# Editing a nanobody against a Streptomyces HEAT repeat protein

The target is a HEAT repeat domain-containing protein from Streptomyces.

Target sequence: MGWTYGLIASDPAVRGVALVRLADAERNTRDALDRYNRTWRRRYSLRRKAAHRNYEEIRKHSLPDVLWDRPAGPDIVAWPGLPYALLFLEWEARYPQEWTRHAKAWGTKQGLIRDVAVAHHDETVRAKLADLIEIVVQRPYRCKDREYVRAARAVDGDDLRTRLQTAARSDNPWARRHAGYILWLLDRPEVPNTRHVWRTWLAAASGE

Starting nanobody, numbered sequentially along the chain: EVQLVESGGGLVQAGGSLRLSCVASGISLVGNQLAWYRQPPGNERDWVATIYLTLPDYADSVKGRFTVSRDNAKNTLYLQMNSLEPEDTATYYCWDDRHAIWGQGTLVTVSS

A model of the two together, with the target as the first chain:
């Protein structure tokens, strides 16, 4: 799965190669599934078992398919697939149009953020989550971006707050709005992140 | 004042080992996608290794011989090069993909 790091590369030519590899992996997974499905009428279990093993092996080399294997709860911390989960989220964060065109997995985005946010991570993963939050606050709202409040609460600390304070003072009006809201919520852990709370906050901020 | 500075290059006999370092100043490398490239004399810059979080990947020509790693506390990327061959002779560059910056390079010469 080394080609997956190319999806977030700054060089668009490198991303283009990775997107071709993604399409190949998706095609290979579809073909393996089709071969497995064609064995449903076969009574000889050896052929069907072999086709199923082949499908499961090929699927592990495709995104988001490999991410379906993620463990629940704190076991995600030691999961070998965690870097691919964070890469998938970073791909949406940095290149949202390419992600939407080639992956468009809003439920997976939501589920990954929620599952990652419930665990206690080391400094490296905490810094990565802070990176993603910092990117996402710089842009107009995209579907499921609200889930990053969960990540922000999970990795709250001096590093995240410094990044958000910088964004809240920047020239970017999206960053000011989104980072300002997250900072306000971090001071108020009992307040749920709802559409009503957002609208109330936004109205009060513009009256200040 | 953002820069990457490679060190640890030099002359080594075939079969030897070297450890390259890349120290960042003015930026944090933590969580970044980082890479090593090399430019053999008279040739184009070739990819050697990449690391994303704990996930390394290597060019086939160096797999099993080279190890990429990072030390977040020292803001440093490493390349451990073992079983060096004359074909490994090149200027080695580090790359921080997040900031789109190169180091200045460190020359590795492997003699037969």
């Amino acid at each position: 799965m080394g080609w997956t790091y190319g999806l977030i590369a700054s060089d668009p030519a490198v991303r283009g190669v990775a997107l071709v590899r993604l399409a190949d992996a998706e095609r290979n997974t579809r073909d393996a599934l089709d071969r497995y499905n064609r064995t449903w009428r076969r009574r000889y279990s050896l052929r069907r078992k072999a086709a199923h093993r082949n499908y499961e092996e090929i699927r592990k080399h495709s995104l988001p398919d490999v991410l379906w294997d993620r463990p629940a709860g704190p076991d995600i911390v030691a999961w070998p697939g965690l870097p691919y989960a964070l890469l998938f989220l970073e791909w949406e964060a940095r290149y949202p149009q390419e992600w939407t065109r080639h992956a468009k997995a809003w439920g997976t985005k939501q589920g990954l953020i929620r599952d990652v946010a419930v665990a206690h991570h080391d400094e490296t993963v905490r810094a990565k989550l802070a990176d993603l939050i910092e990117i996402v606050v710089q842009r107009p709202y995209r579907c499921k971006d609200r889930e990053y409040v969960r990540a922000a609460r999970a990795v709250d600390g001096d590093d995240l707050r410094t990044r958000l304070q910088t964004a809240a003072r920047s020239d970017n009006p999206w960053a000011r709005r989104h980072a300002g809201y997250i900072l306000w919520l971090l001071d108020r852990p009992e307040v749920p992140n709802t559409r009503h709370v957002w609208r109330t906050w936004l109205a009060a901020a513009s009256g200040e | 004042e953002v820069q990457l500075v490679e060190s640890g290059g030099g002359l080594v006999q075939a079969g030897g080992s070297l450890r390259l370092s890349c120290v960042a100043s003015g930026i944090s490398l933590v969580g970044n996608q980082l890479a090593w490239y090399r430019q053999p004399p008279g040739n184009e810059r070739d990819w050697v290794a990449t690391i994303y979080l704990t996930l390394p990947d290597y060019a086939d020509s160096v797999k099993g011989r080279f190890t990429v790693s990072r030390d977040n506390a020292k803001n440093t990327l490493y390349l451990q090069m073992n079983s060096l061959e004359p074909e490994d002779t090149a200027t080695y560059y580090c790359w921080d993909d997040r900031h789109a910056i190169w180091g200045q390079g460190t020359l590795v010469t492997v003699s037969s």

All structures and outcomes here are computed predictions, not laboratory measurements.

## CDR2 and its neighbours

Problem: Step 1 applies L53K/T54I/L55F/D57L to the starting design, our template. Binder Leu53 rests against target Pro83, Leu86 and Lys128, Thr54 grazes Pro83, Leu55 meets Pro83 and Tyr84, and Asp57 meets Gly2 and Tyr5. Do these edits make predicted binding less effective?

Solution: Yes, far less, so the template stays. No reliable pose emerges. Lysine may suit a greasy site beside target Lys128 poorly, though any of the four edits could contribute.

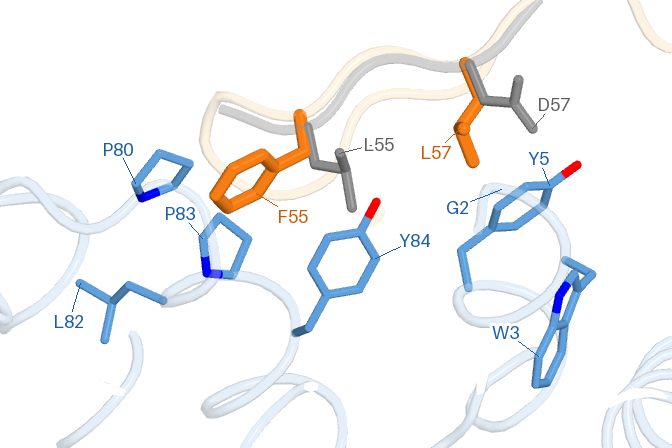
D57L and L55F, overlaid on the earlier pose near target Tyr5, Pro83 and Tyr84, with old side chains gray, new ones orange and target residues blue. These views use one predicted model apiece and draw its polar contacts as dashes; some don't hold up in repeat predictions, and the text doesn't count them.

Problem: Step 2 is T54A/D57E/D97G/R98Y. Besides changing Thr54 and Asp57, it replaces binder Asp97, which touches target Ala9 and hydrogen-bonds to Ser10, and Arg98, which forms salt bridges with target Asp131 and Glu134. Good or bad for predicted binding?

Solution: Very bad, and the edits are dropped. The binder cannot be placed with confidence. Glycine and tyrosine cannot reproduce those side-chain bonds and charge pairs, a plausible cost.

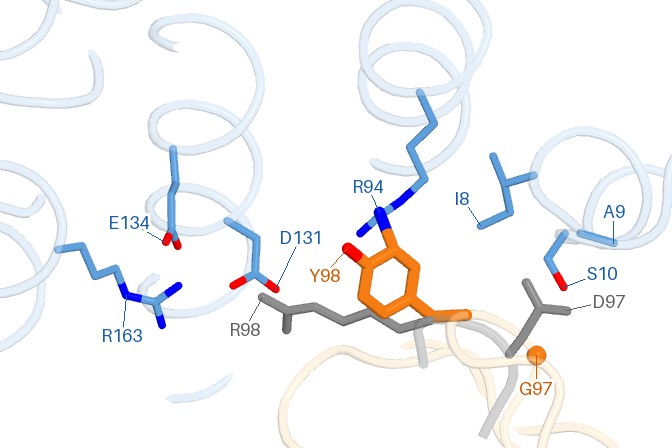
R98Y and D97G near target Ser10, Asp131 and Glu134.

Problem: Step 3 is Y52F/L55I. Binder Tyr52 lies against target Ile8, Leu86, Leu87 and Lys128, hydrogen-bonding to Glu90 and both leucines' backbones. Leu55 covers target Pro83 and Tyr84. Would you expect these edits to destabilise the complex?

Solution: Yes, it is likely severely destabilised, so the template stands. The pose becomes uncertain. Phenylalanine keeps the ring but lacks the hydroxyl, suggesting that those hydrogen bonds matter, although L55I may share the blame.

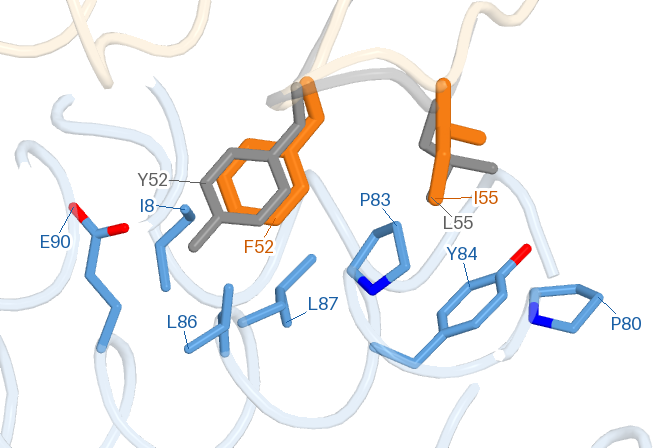
Y52F and L55I, overlaid on the earlier pose near target Tyr84, Leu87 and Glu90.

Problem: Step 4 is T54L/D57I. Binder Thr54 only brushes target Pro83, while Asp57 lies against Gly2 and Tyr5. In the prediction, is this a better binder, a worse one or equivalent?

Solution: A much worse predicted binder, which is set aside. It has no dependable pose. Position 57 may prefer a polar group, or the greasier side chains may disturb the loop.

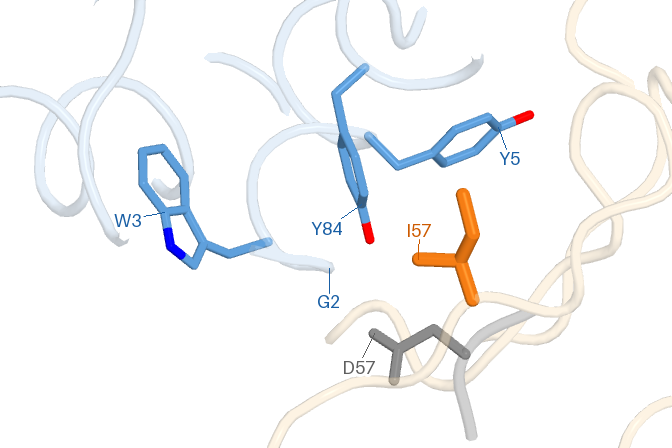
D57I near target Gly2, Trp3 and Tyr5.

## CDR1, CDR3 and the loop between them

Problem: Step 5 is V30I/G31S. Binder Val30 touches target Thr124 and Ala127, and Gly31 makes a backbone hydrogen bond to Lys128. Is the edited binder predicted to be less effective?

Solution: No, it is predicted to be more effective and becomes the template. Ile30 additionally reaches target Glu123. Ser31 keeps the backbone bond, nestles against Ala127 and Lys128, and hydrogen-bonds to Asp131. These modest enlargements apparently fit the helix well enough to outweigh binder Tyr52 losing its contacts with target Leu86.

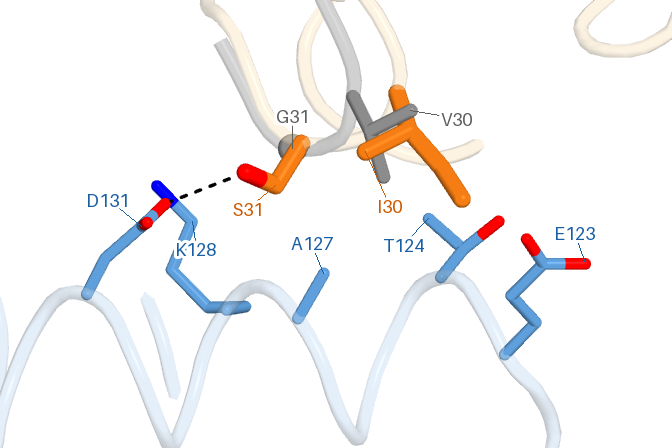
G31S and V30I near target Glu123, Ala127, Lys128 and Asp131.

Problem: Step 6 is D97N/A100E. Binder Asp97 hydrogen-bonds to the side chain and backbone of target Ser10, while Ala100 has no lasting contact. Good or bad for modelled binding?

Solution: Bad, so the template is unchanged. Asn97 bonds to the backbone of target Ile8 and Ser10 but misses the serine side chain. Glu100 touches Ser10, and binder Tyr52 picks up target Pro83 and Leu86. The lost bond may matter, but the contacts do not clearly explain the decline.

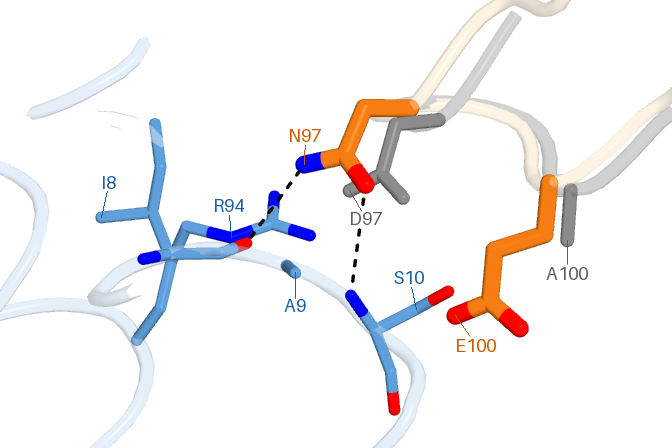
D97N and A100E near target Ile8, Ala9 and Ser10.

Problem: Step 7 is Y52S/L53Q/D57E/D97S. Binder Tyr52 bonds to target Leu87 and Glu90, Leu53 meets Pro83, Leu86 and Lys128, Asp57 meets Gly2 and Tyr5, and Asp97 bonds to Ser10. Should we expect a less stable complex?

Solution: Yes, it is likely far less stable, and the edits are discarded. No convincing pose appears. Serine and glutamine probably cover the target's hydrophobic patch poorly.

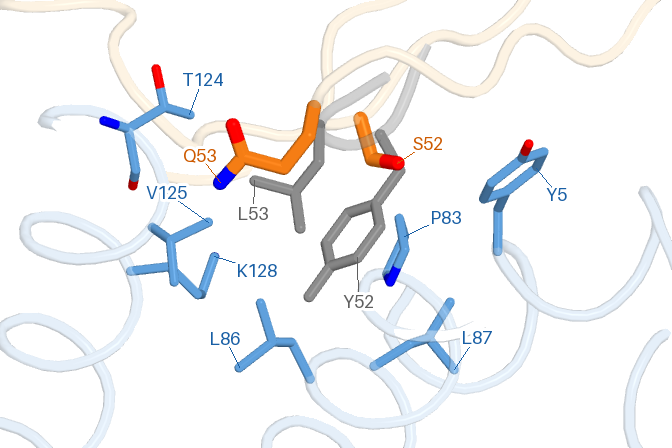
Y52S and L53Q, overlaid on the earlier pose near target Pro83, Leu86 and Leu87.

Problem: Step 8 is S31K/L55Y. Binder Ser31 sits against target Ala127 and Lys128 and bonds to Asp131. Leu55 contacts target Pro83 and Tyr84. Does the prediction give a better, worse or equivalent binder?

Solution: A far worse predicted binder, so the template holds. Its placement is unresolved. Lysine could in principle pair with target Asp131, but may be too long here and repelled by Lys128. Tyr55 may add to the trouble.

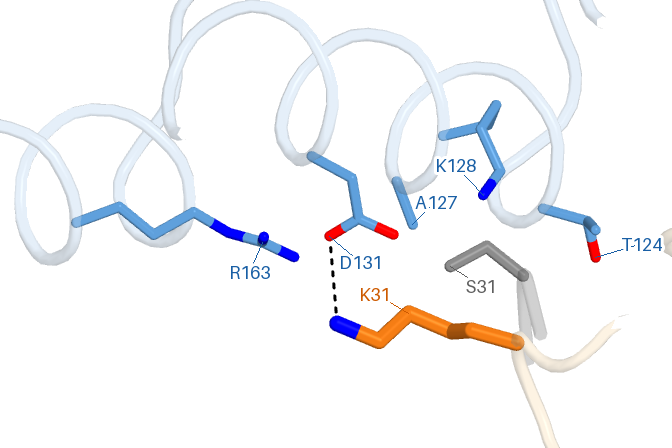
S31K near target Ala127, Lys128 and Asp131.

Problem: Step 9 is I30S/L55Y. Binder Ile30 covers target Glu123, Thr124 and Ala127, and Leu55 spans Pro83 and Tyr84. Do these edits weaken predicted binding?

Solution: Yes, it is predicted to weaken, and neither edit is kept. Ser30 only skims target Thr124 and Ala127, and Tyr55 loses Tyr84. Binder Thr50 leaves target Tyr5, while Leu53 trades Pro83 for Thr124. Binder Tyr52 gains Pro83, but thinner packing at both edited sites seems to dominate.

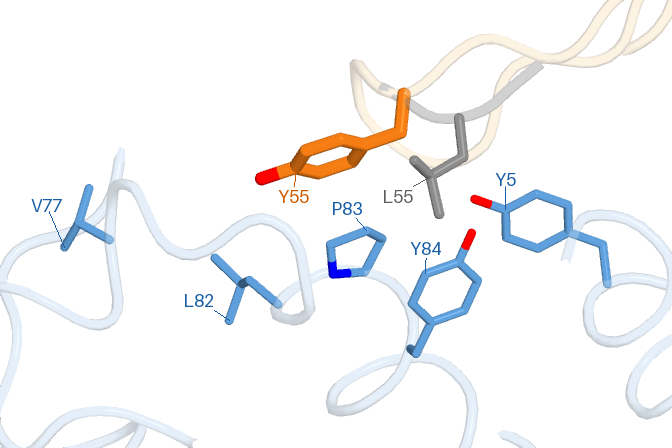
L55Y near target Pro83 and Tyr84.

Problem: Step 10 is Q33L/D57N/D97N/A100E. Binder Gln33 touches target Tyr5, Asp57 touches Gly2 and Tyr5, Asp97 bonds to Ser10, and Ala100 has no steady partner. Good or bad for computed binding?

Solution: Good, and all four edits enter the template. Leu33 packs against target Tyr5 and Ile8, and Asn57 adds a hydrogen bond to the Gly2 backbone. Asn97 touches Ala9 and bonds to the Ile8 and Ser10 backbones and the Ser10 side chain, while Glu100 touches Ser10. Since D97N/A100E alone lost ground in step 6, Q33L, D57N or both appear to tip the balance, perhaps by fitting the target's first helix better.

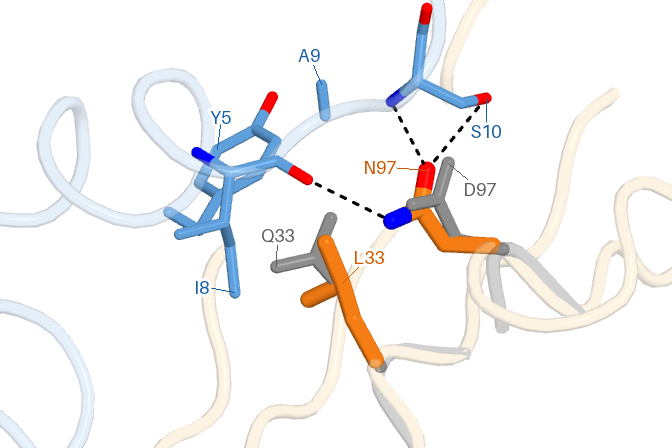
D97N and Q33L near target Tyr5, Ile8 and Ser10.

## The hydrophobic patch and the adjacent helix

Problem: Step 11 is S31Q/T50M/Y52G/L53F. Binder Ser31 bonds to target Lys128 and Asp131, Thr50 touches Tyr5, Tyr52 bonds to Leu87 and Glu90, and Leu53 meets Pro83, Leu86 and Lys128. Would you expect these edits to destabilise the complex?

Solution: Yes, it is likely greatly destabilised, and the template remains. No trustworthy pose is found. Glycine removes the tyrosine's ring and hydroxyl together, and the three larger residues may crowd their sites.

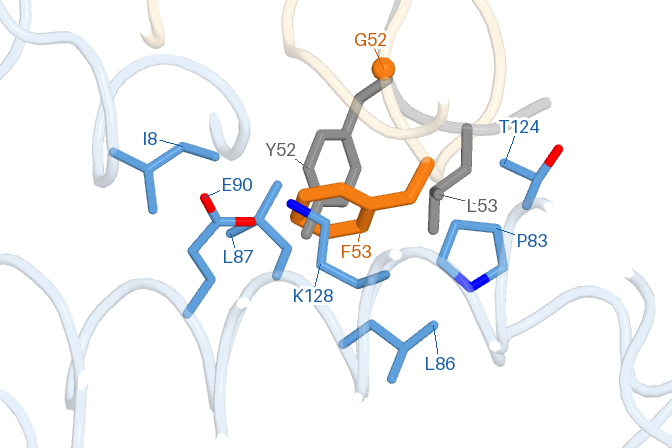
L53F and Y52G, overlaid on the earlier pose near target Leu86, Leu87 and Glu90.

Problem: Step 12 is L53I/T54S. Binder Leu53 leans on target Pro83, Leu86 and Lys128, and Thr54 just reaches Pro83. Is the predicted binder better, worse or equivalent?

Solution: A better predicted binder, and the new template. Ile53 retains all three contacts and adds target Thr124, while Ser54 still only grazes Pro83. Isoleucine's branching may fit between the two helices more snugly, though serine could also help the loop.

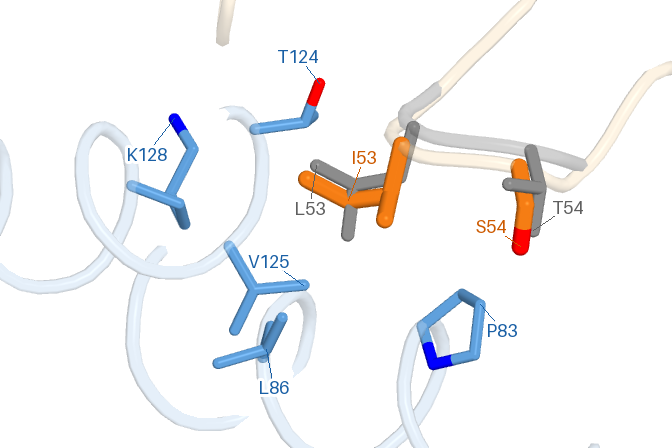
L53I and T54S near target Pro83, Leu86, Thr124 and Lys128.

Problem: Step 13 is I30W/Y52L. Binder Ile30 lies along target Glu123, Thr124 and Ala127. Tyr52 contacts target Ile8, Pro83, Leu86, Leu87 and Lys128 and bonds to Glu90 and the leucines' backbones. Is the result predicted to bind less effectively?

Solution: Yes, far less, so it is abandoned. The pose is unreliable. Leucine cannot supply tyrosine's hydrogen bonds, and tryptophan may be too bulky for position 30.

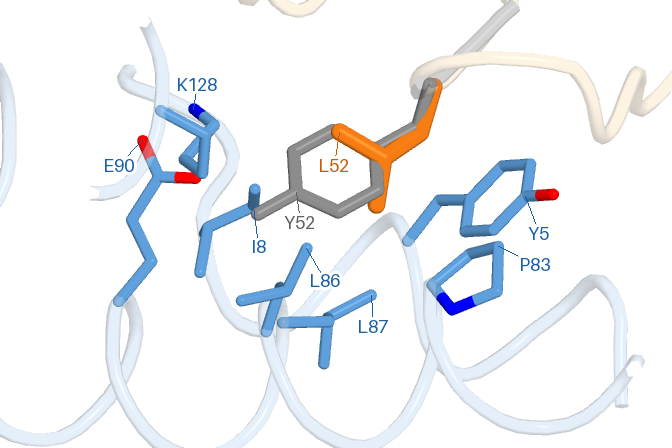
Y52L near target Ile8, Leu86, Leu87 and Glu90.

Problem: Step 14 is Y52I/I53L/L55I/N57G. Binder Tyr52 bonds to target Leu86, Leu87 and Glu90, Ile53 spans Pro83, Leu86, Thr124 and Lys128, Leu55 meets Pro83 and Tyr84, and Asn57 touches Gly2. Good or bad for predicted binding?

Solution: Very bad, and the template is retained. Ile52 makes only glancing contacts and no hydrogen bonds. Leu53 loses target Thr124 and Lys128, and Gly57 merely brushes Tyr5. Ile55 keeps both partners, so the damage probably lies mainly with the other edits.

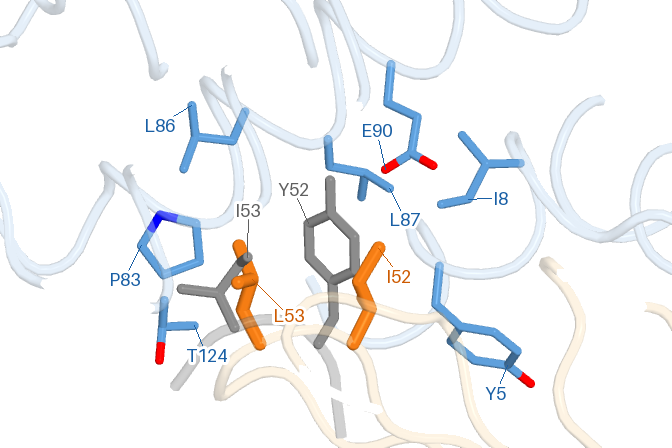
Y52I and I53L near target Leu86, Leu87, Glu90 and Thr124.

Problem: Step 15 is Y52H/I53T. Binder Tyr52 and Ile53 both contact target Pro83, Leu86 and Lys128, with the tyrosine also bonding to Leu86, Leu87 and Glu90. Would you expect the complex to lose stability?

Solution: Yes, likely a great deal, so the edits go no further. No clear pose results. Histidine may be too short to make the same bonds, and threonine offers less hydrophobic surface.

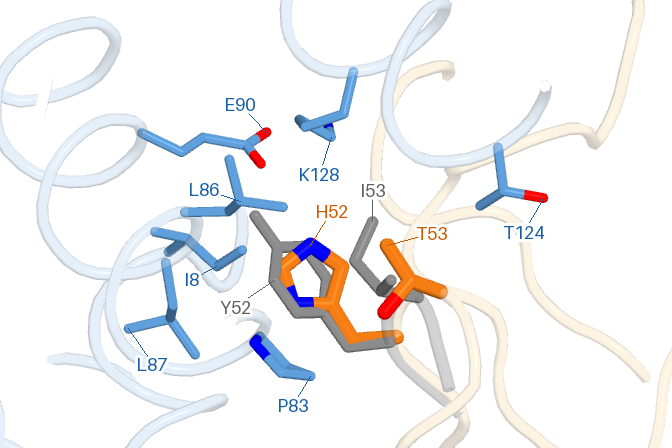
Y52H and I53T, overlaid on the earlier pose near target Leu86, Glu90 and Lys128.

Problem: Step 16 is S31T/L55Y. Binder Ser31 touches target Ala127 and bonds to Lys128 and Asp131, while Leu55 rests on Pro83 and Tyr84. Is the modelled binder better, worse or equivalent?

Solution: A much worse modelled binder, leaving the template in place. Thr31 preserves serine's bonds, but Tyr55 again loses target Tyr84. Binder Trp47 and Thr50 leave target Tyr5, and Ile53 leaves Pro83, despite extra contacts from Tyr52 and Glu100. The echo of step 9 suggests that Tyr55 shifts the binder, although it is never tested alone.

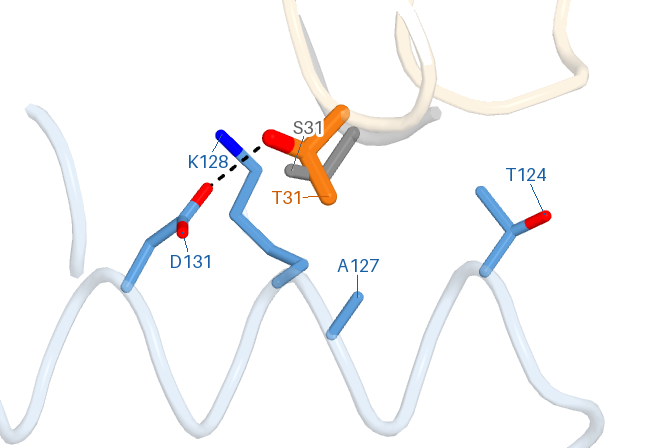
S31T near target Ala127, Lys128 and Asp131.

## What this target wants

The best design is the step 12 template, predicted to bind far better than the start, with a confidently modelled interface. It carries V30I/G31S/Q33L/L53I/T54S/D57N/D97N/A100E.

Final sequence: EVQLVESGGGLVQAGGSLRLSCVASGISLISNLLAWYRQPPGNERDWVATIYISLPNYADSVKGRFTVSRDNAKNTLYLQMNSLEPEDTATYYCWDNRHEIWGQGTLVTVSS

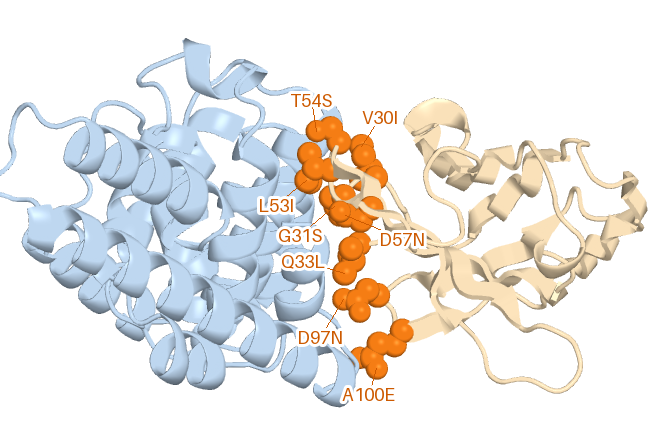
The final complex, with the target pale blue, the binder pale orange and side chains that differ from the start as orange spheres.

The predictions favor a central Tyr52 on the binder, combining a ring for the target's hydrophobic patch with hydrogen bonds to Glu90 and the backbone of Leu86 and Leu87. Every variant replacing it fares far worse, though each carries other edits. Around it they favor aliphatic residues: Ile53 between target Pro83 and Thr124, Leu55 on Pro83 and Tyr84, Ile30 on Thr124 and Ala127, and Leu33, alongside Trp47 and Thr50, on Tyr5.

At the edges, the favored binder residues are polar: a small Ser31 for target Asp131, Asn57 beside Gly2, and Asn97 and Glu100 at Ser10, the last pair only in company with Q33L/D57N. Binder Arg98 keeps its salt bridges to target Asp131 and Glu134 despite nearby Arg94 and Arg163.

Judging from combined edits, the predictions argue against long residues at binder position 31, aromatics at 55, polar residues at 53, greasy ones at 54 and 57, and very small or very large ones at 30.